# Substitutions in a minibinder against a TrmB N-terminal domain-containing protein

The target is the transcription regulator TrmB N-terminal domain-containing protein from the TACK group.

Target sequence: MFNNIWRRSKLSLERVIKALERLGLTRIEAEVYVFTAKNGSQTILELCETLNYSKRQVNATLKTLIEEALITKKGNNYHAIPFEKALELLIEREKQEAQFVQERKEELLANWSKEK

Starting binder sequence: GRRIVELAFDRFAVRARRIERRMEAIVDDPGLSRAEKRRRVRALARERDRRRARVEAIAARVFGGPRNRNVQFWIWRVRRMSSRRMNELEAEVE

Predicted starting complex, target first:
């Protein structure tokens, strides 16, 4: 019973982590986000101990995740936004980047042709 | 119009890369104490933050407020391009 729950959880988490990496997060960012979203608020020490990263790595990662609006800080506790919201946000950001390039497609093609 | 934000972002990107290189040089300088590294890296982080705010403010003026989808997109772009490596360098000297 116990090993099957952990095995299923670990398999599902790896696929989620890989998807977040494809959406632009680093491995450590994805792991920190997913663990925090899955298990509730975390302190820096809890993240270091569980995920086996240094305090420096975790501090830098949390600051980046806060700047990207995936994690919020309340006192010494860090809270992940809900996974559904995070996924929507990251997908929307990828769509916006693609749309930005699409809006400039004719300009880019013209610049390319002007080269030759 | 909208190209004002793009120009501001491009100028920010150049300066953010320069700030990052200066942070790397400070962190790697064996002649500086940890405390001096911390002071100089923190000063550069404050400069980065001021420059981020300028671009974000320009986006807000152009697109009509902070809740606008385009403003949120430019805020994210500015932060994404100027955070990961600099946050690592800041943590190095904590």
């Amino acid at each position: 019973m116990f090993n099957n729950i952990w095995r299923r959880s670990k398999l599902s988490l790896e696929r989620v982590i890989k998807a977040l990496e494809r959406l632009g997060l680093t491995r450590i960012e994805a792991e920190v986000y997913v663990f925090t979203a899955k298990n509730g608020s975390q302190t820096i020490l809890e993240l270091c101990e569980t995920l086996n990263y240094s305090k420096r790595q975790v501090n830098a990662t949390l600051k980046t995740l806060i700047e990207e609006a995936l994690i919020t800080k309340k006192g010494n506790n860090y809270h992940a936004i809900p996974f559904e919201k995070a996924l929507e946000l990251l997908i929307e950001r990828e769509k916006q980047e693609a749309q930005f390039v699409q809006e400039r497609k004719e300009e880019l093609l013209a610049n390319w042709s002007k080269e030759k | 119009g909208r190209r004002i934000v793009e120009l501001a972002f491009d100028r920010f990107a150049v300066r953010a890369r320069r700030i990052e290189r200066r942070m790397e040089a400070i962190v790697d300088d064996p002649g500086l104490s940890r405390a001096e590294k911390r002071r100089r890296v923190r000063a550069l982080a404050r400069e980065r933050d001021r420059r981020r705010a300028r671009v974000e403010a320009i986006a807000a003026r152009v697109f009509g407020g902070p809740r606008n989808r385009n403003v949120q997109f430019w805020i994210w772009r500015v932060r994404r391009m100027s955070s990961r490596r600099m946050n690592e360098l800041e943590a190095e000297v904590e």

All structures and binding effects described here are computational predictions, not experimental measurements.

## Trial 1: F73W

The complex between the target and the F73W variant is predicted to be about as tight as that of the starting design, which is the initial template. Binder F73, in helix 3, rests against target Q96 and E97. The larger indole keeps both contacts and also reaches target F100, but the added aromatic packing brings no evident benefit here. The template is unchanged.

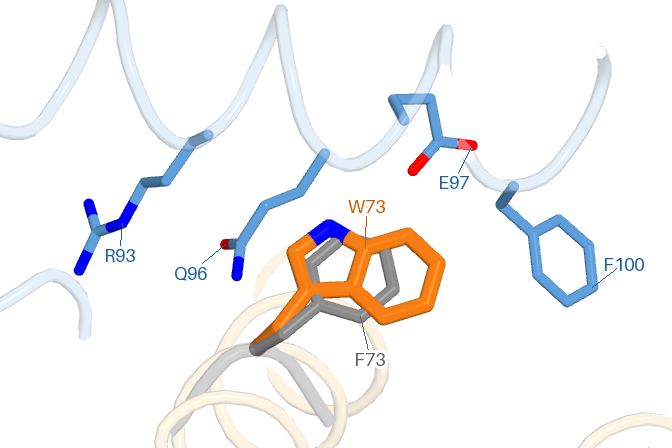
Binder substitution F73W, with the old side chain in gray, the new one in orange, and target R93, Q96, E97 and F100 in blue. Dashes in these pictures mark polar contacts in a single prediction; only those that persist from model to model count as bonds in the text.

## Trial 2: R69K/F73E/R79N

In a word, predicted binding with R69K/F73E/R79N is worse than with the template. All three positions lie in binder helix 3. R69 forms a salt bridge with target E92 and lies against target Q96, whereas K69 holds no lasting contact in this variant. E73 hydrogen-bonds to target Q96 but loses the ring's packing against target E97, perhaps through charge repulsion. N79 only grazes target E67, against which R79 rests.

A new hydrogen bond from binder W76 to target E68 does not appear to compensate. The loss cannot be assigned to any one substitution, and none is kept.

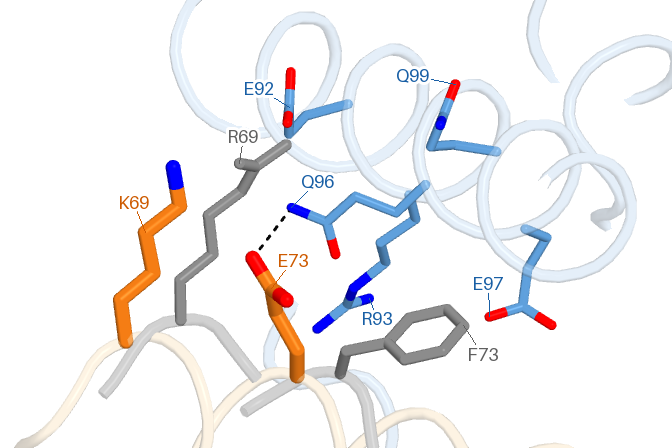
Binder substitutions F73E and R69K, with target E92, R93, Q96, E97 and Q99.

## Trial 3: R69Q

After R69Q, the binder is expected to lose affinity relative to the template. Glutamine is polar but uncharged, so the salt bridge to target E92 disappears, and the shorter side chain only brushes target Q96. This suggests that position 69 contributes by pairing a positive charge with the target's glutamate. The template retains R69.

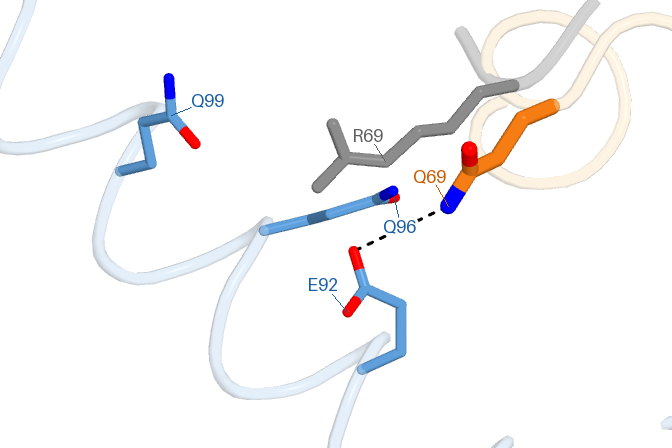
Binder substitution R69Q, with target E92, Q96 and Q99.

## Trial 4: E88L

When introduced into the template, E88L improves predicted binding to the target. Binder E88, late in helix 3, makes only marginal contact with target A60, while leucine settles against it. The methyl group of alanine offers a carboxylate no polar partner, so a hydrophobic neighbor is plausibly the better match. The E88L variant becomes the template.

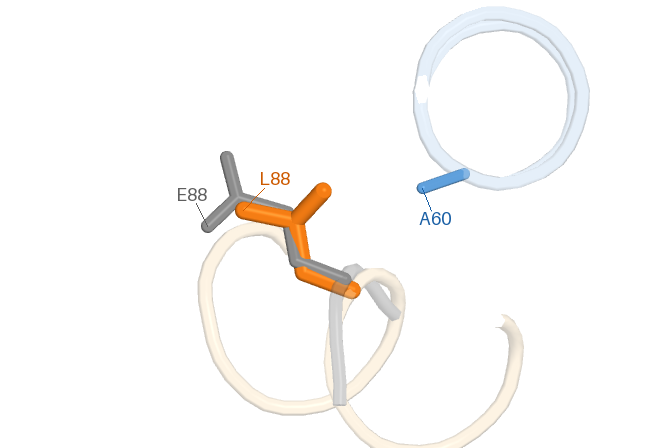
Binder substitution E88L, with target A60.

## Trial 5: R84Y

Relative to the template, R84Y weakens the modeled association with the target. Binder R84, in helix 3, hydrogen-bonds to the backbone of target G24, lies against T26 in the same target loop, and forms a salt bridge with target E29. Tyrosine gives up these interactions and instead meets target I28, A60 and T61.

Binder R80 also gains contact with target G24, and binder L88 with target R56. The new packing seems a poor exchange for the charge and hydrogen bonding of the guanidinium group, and R84 stays.

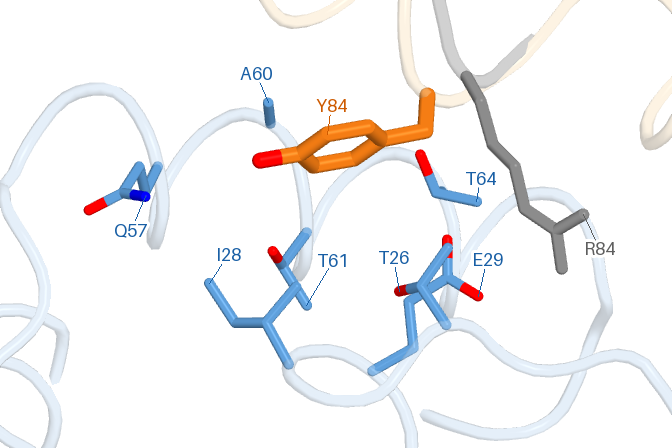
Binder substitution R84Y, with target T26, I28, E29, Q57, A60, T61 and T64.

## Trial 6: R15A/F73W/S83G

The R15A/F73W/S83G variant is predicted to be a tighter binder than the template. Position 15, in helix 1, has no persistent target contact as either arginine or alanine. In helix 3, W73 keeps the packing against target Q96 and E97, extends it to target F100, and hydrogen-bonds to target E97. Binder S83 skims target T64, E67 and E68, and G83 skims only the first two. Elsewhere, binder R84 gains packing against target E29.

F73W alone is neutral in trial 1, so the gain may depend on the other substitutions or on the combination, and none can be credited individually. All three pass into the template.

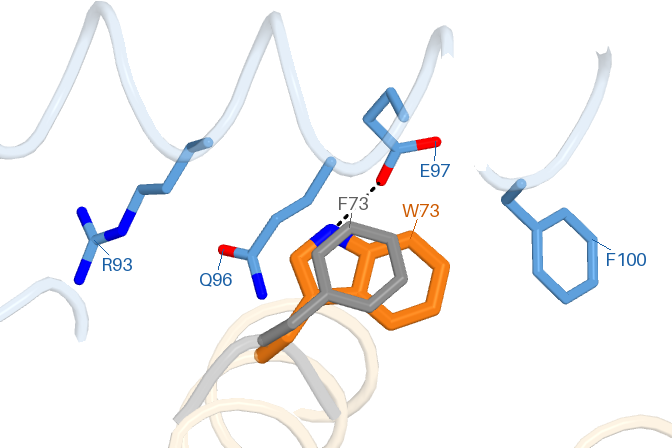
Binder substitution F73W, with target R93, Q96, E97 and F100.

## Trial 7: R48N/R52L/N87A

The complex between the target and the R48N/R52L/N87A variant is predicted to be far weaker than that of the template. In the template's helix 2, R48 sits near the like charge of target K63, and R52 forms a salt bridge with target E67. Binder N87, in helix 3, fits against target A60 and K63 and hydrogen-bonds to target T64 and E67.

The variant cannot be placed reliably on the target, so its contacts are unknown. Leucine and alanine cannot supply those polar interactions, which may outweigh any relief of repulsion at position 48. The template is unchanged.

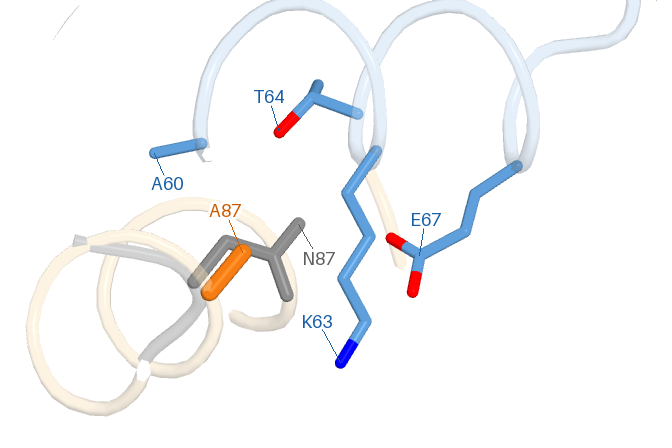
Binder substitution N87A, with the variant superposed on the template's pose beside target A60, K63, T64 and E67.

## Trial 8: M86T

Put simply, predicted binding with M86T is better than with the template. Neither methionine nor threonine at this helix 3 position engages the target consistently. Elsewhere, binder R80 gains a salt bridge with target E68, while binder R84 loses its packing against target E29. The smaller side chain may act indirectly by adjusting how the helix sits, although the contacts do not establish this. M86T is carried forward.

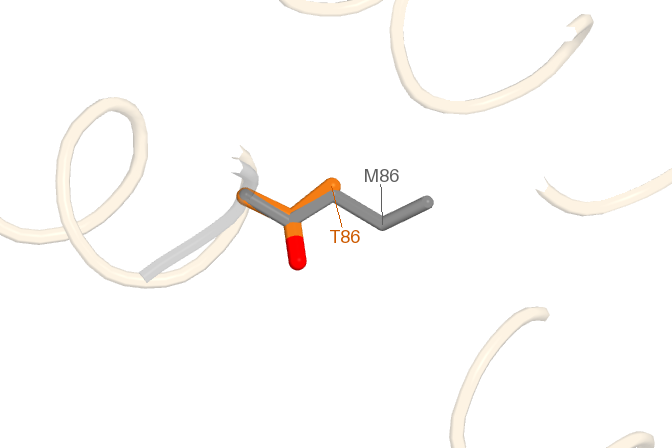
Binder substitution M86T, with no target residue near enough to be drawn.

## Trial 9: R54E

After R54E, the binder is expected to show about the same affinity as the template. Position 54, in helix 2, makes no sustained contact with the target before or after the change, which probably explains why even a charge reversal is tolerated. The substitution is not adopted.

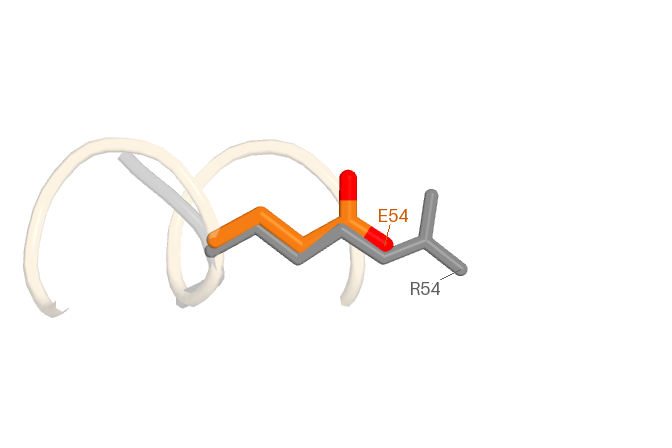
Binder substitution R54E, with no target residue within drawing range.

## Trial 10: W76M

When introduced into the template, W76M severely impairs predicted binding. Binder W76, in helix 3, spans target E68, R93 and E97, whereas methionine reaches only E68. Neighboring contacts also shift. Binder W73 leaves target E97 and picks up target E92 and R93, and binder R77 gains packing against target E97. Binder R69 loses its salt bridge to target E92 and its backbone hydrogen bond with target Q96.

The broad, rigid indole appears to hold this stretch of helix in place as a flexible methionine cannot. W76 is retained.

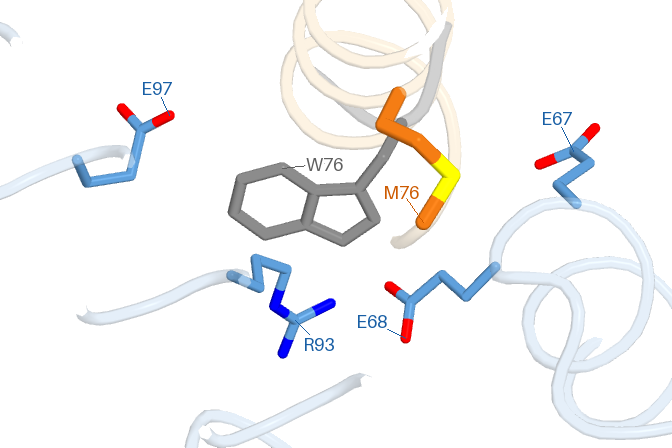
Binder substitution W76M, with target E67, E68, R93 and E97.

## Trial 11: R79F

Relative to the template, R79F weakens the computed association with the target. Binder R79, in helix 3, lies along target E67 and hydrogen-bonds to its backbone. Phenylalanine preserves the packing but has no side-chain donor, and the backbone hydrogen bond between binder R69 and target Q96 is also lost. Bulk alone seems insufficient beside this acidic residue, and the template keeps R79.

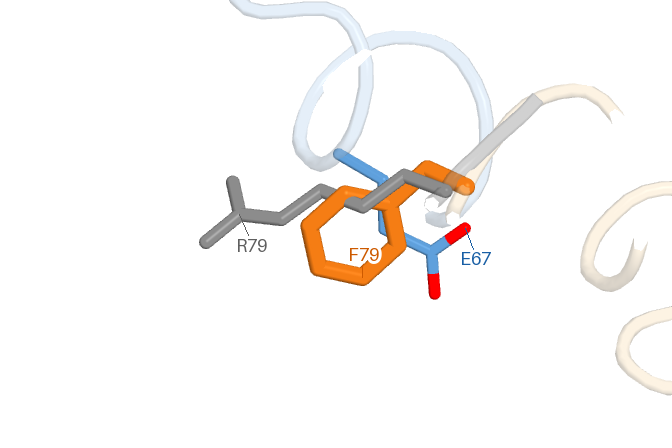
Binder substitution R79F, with target E67.

## Trial 12: M81V

The M81V variant is predicted to bind roughly on par with the template. Although position 81 belongs to helix 3, neither side chain makes a stable contact with the target. Exchanging one nonpolar residue for another here apparently matters little, and the template stays as it is.

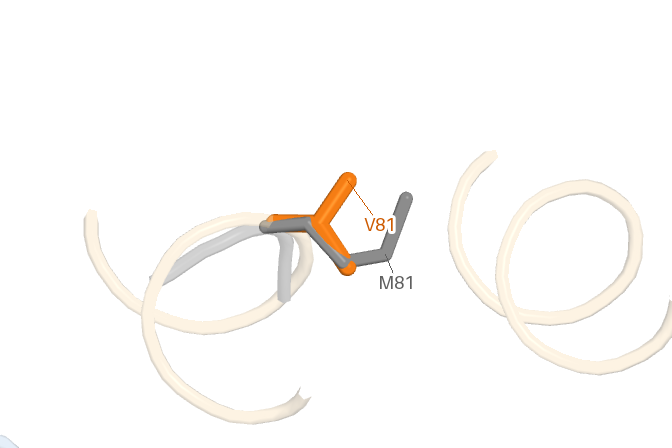
Binder substitution M81V, with no target residue close enough to appear.

## Trial 13: R52N

The complex between the target and the R52N variant is predicted to be much less tight than that of the template. Binder R52 reaches from helix 2 to form a salt bridge with target E67, while the short, neutral asparagine finds no steady partner.

The salt bridge from binder R2 to target E103 also disappears, as do the backbone-mediated hydrogen bonds of binder R69 with target Q96 and binder R79 with target E67. Binder N87 gains a hydrogen bond to target K63, but binder R3 now lies near the like-charged target R104. These scattered changes suggest that R52 helps set the orientation of the whole binder. The substitution is discarded.

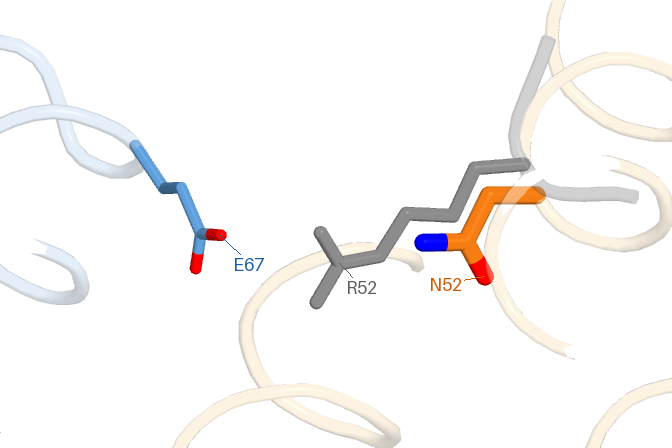
Binder substitution R52N, with target E67.

## Trial 14: R69K

In a word, the predicted effect of R69K on the template is neutral. Lysine keeps the salt bridge to target E92, although it gives up the packing and backbone hydrogen bond with target Q96. Together with R69Q, this points to the charge pair as the main contribution of position 69. In trial 2, K69 does not form that bridge, so its ability to replace arginine probably depends on the surrounding sequence. The template retains R69.

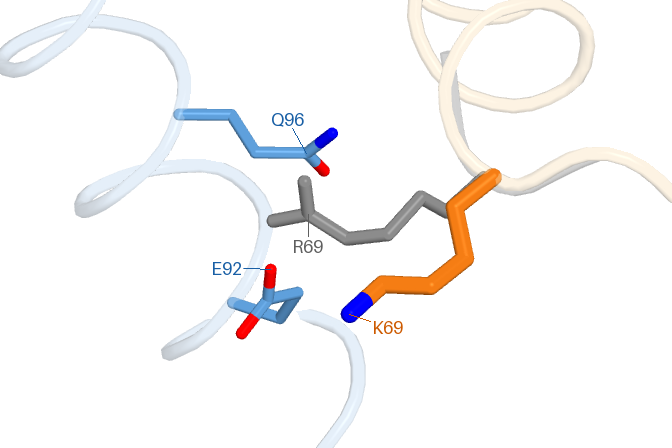
Binder substitution R69K, with target E92 and Q96.

## Trial 15: R84M/L88I/E92I

After R84M/L88I/E92I, the binder is expected to show a large loss of affinity relative to the template. In the template's helix 3, R84 engages target G24, T26 and E29, L88 rests on target A60, and binder E92 lightly touches target R56.

No dependable arrangement of the complex emerges for the variant. Methionine cannot reproduce the polar interactions of R84, a plausible cost given R84Y, but the effects of the two isoleucines cannot be separated from it. None of the substitutions is kept.

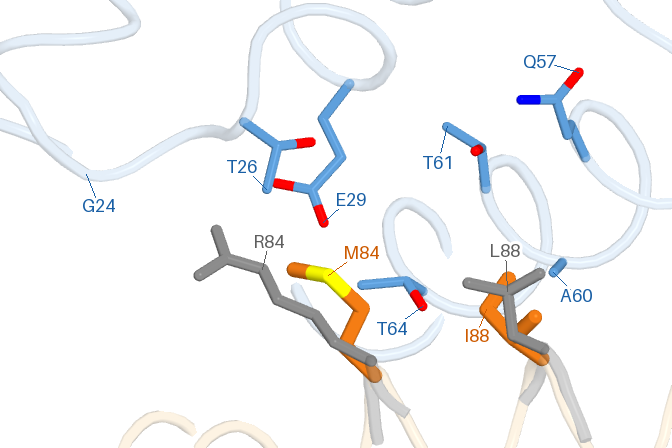
Binder substitutions R84M and L88I, with the variant overlaid on the template's pose beside target G24, T26, E29, Q57, A60, T61 and T64.

## Trial 16: W73N/W76K/N87L

When introduced into the template, W73N/W76K/N87L greatly impairs predicted binding. The substitutions remove two helix 3 indoles that together cover target E68, R93, Q96, E97 and F100, along with the amide that hydrogen-bonds to target T64 and E67. The variant's placement is too uncertain for new contacts to be described. The result is consistent with the sensitivity of position 76 in trial 10, but does not isolate any one substitution. The template is unchanged.

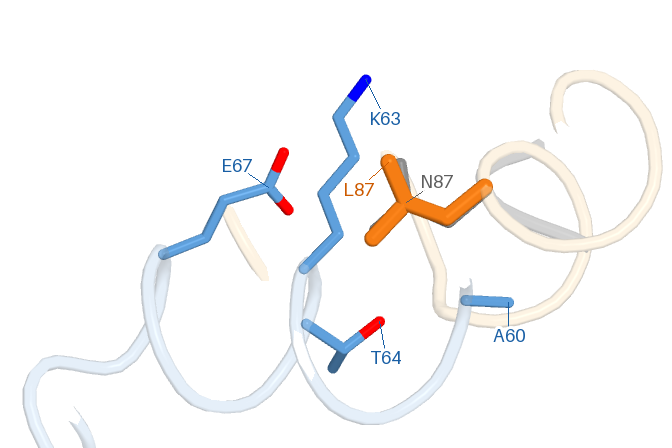
Binder substitution N87L, with the variant superposed on the template's pose beside target A60, K63, T64 and E67.

## Final design

The best design is the template established in trial 8. It carries R15A/F73W/S83G/M86T/E88L and is predicted to bind far better than the starting design, with a confidently modeled interface.

Final binder sequence: GRRIVELAFDRFAVAARRIERRMEAIVDDPGLSRAEKRRRVRALARERDRRRARVEAIAARVFGGPRNRNVQWWIWRVRRMSGRRTNLLEAEVE

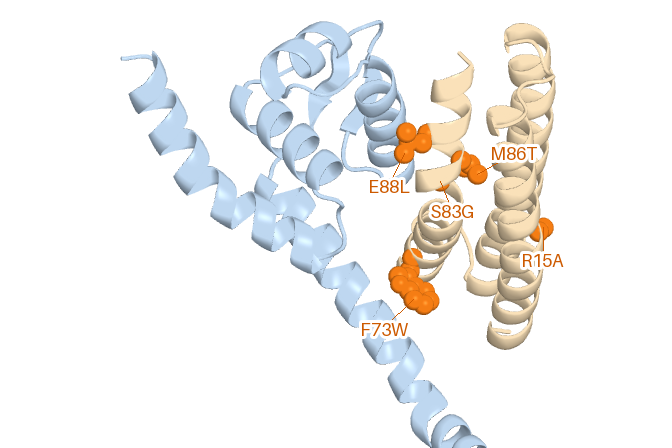
The whole final complex, with the target in pale blue, the binder in pale orange, and side chains that differ from the starting design as orange spheres.

## What the predictions favor

The predictions favor a binder whose helix 3 presents long, positively charged side chains to the target's glutamates, supported by R52 from helix 2. Binder R52 and R79 engage target E67, and binder R84 joins target E29 to the loop around target G24. Position 69 appears to need a cation that reaches target E92, and lysine can serve in the final sequence. Binder R2, E6, R77, R80 and E90 form further modeled salt bridges, whose importance is untested.

Among these charges, the models favor tryptophan at position 76 against target E68, R93 and E97, an aromatic ring at position 73 beside target Q96 and E97, and leucine at position 88 against target A60. Asparagine at position 87 offers hydrogen bonds to target T64 and E67, although it is varied only alongside other positions. Residues without direct contacts can also matter, as T86 shows, whereas the substitutions at 54 and 81 have little effect.

The changes to avoid are those that neutralize binder positions 52, 69, 79 or 84, shrink W76, or trade a salt bridge or hydrogen bond for packing alone.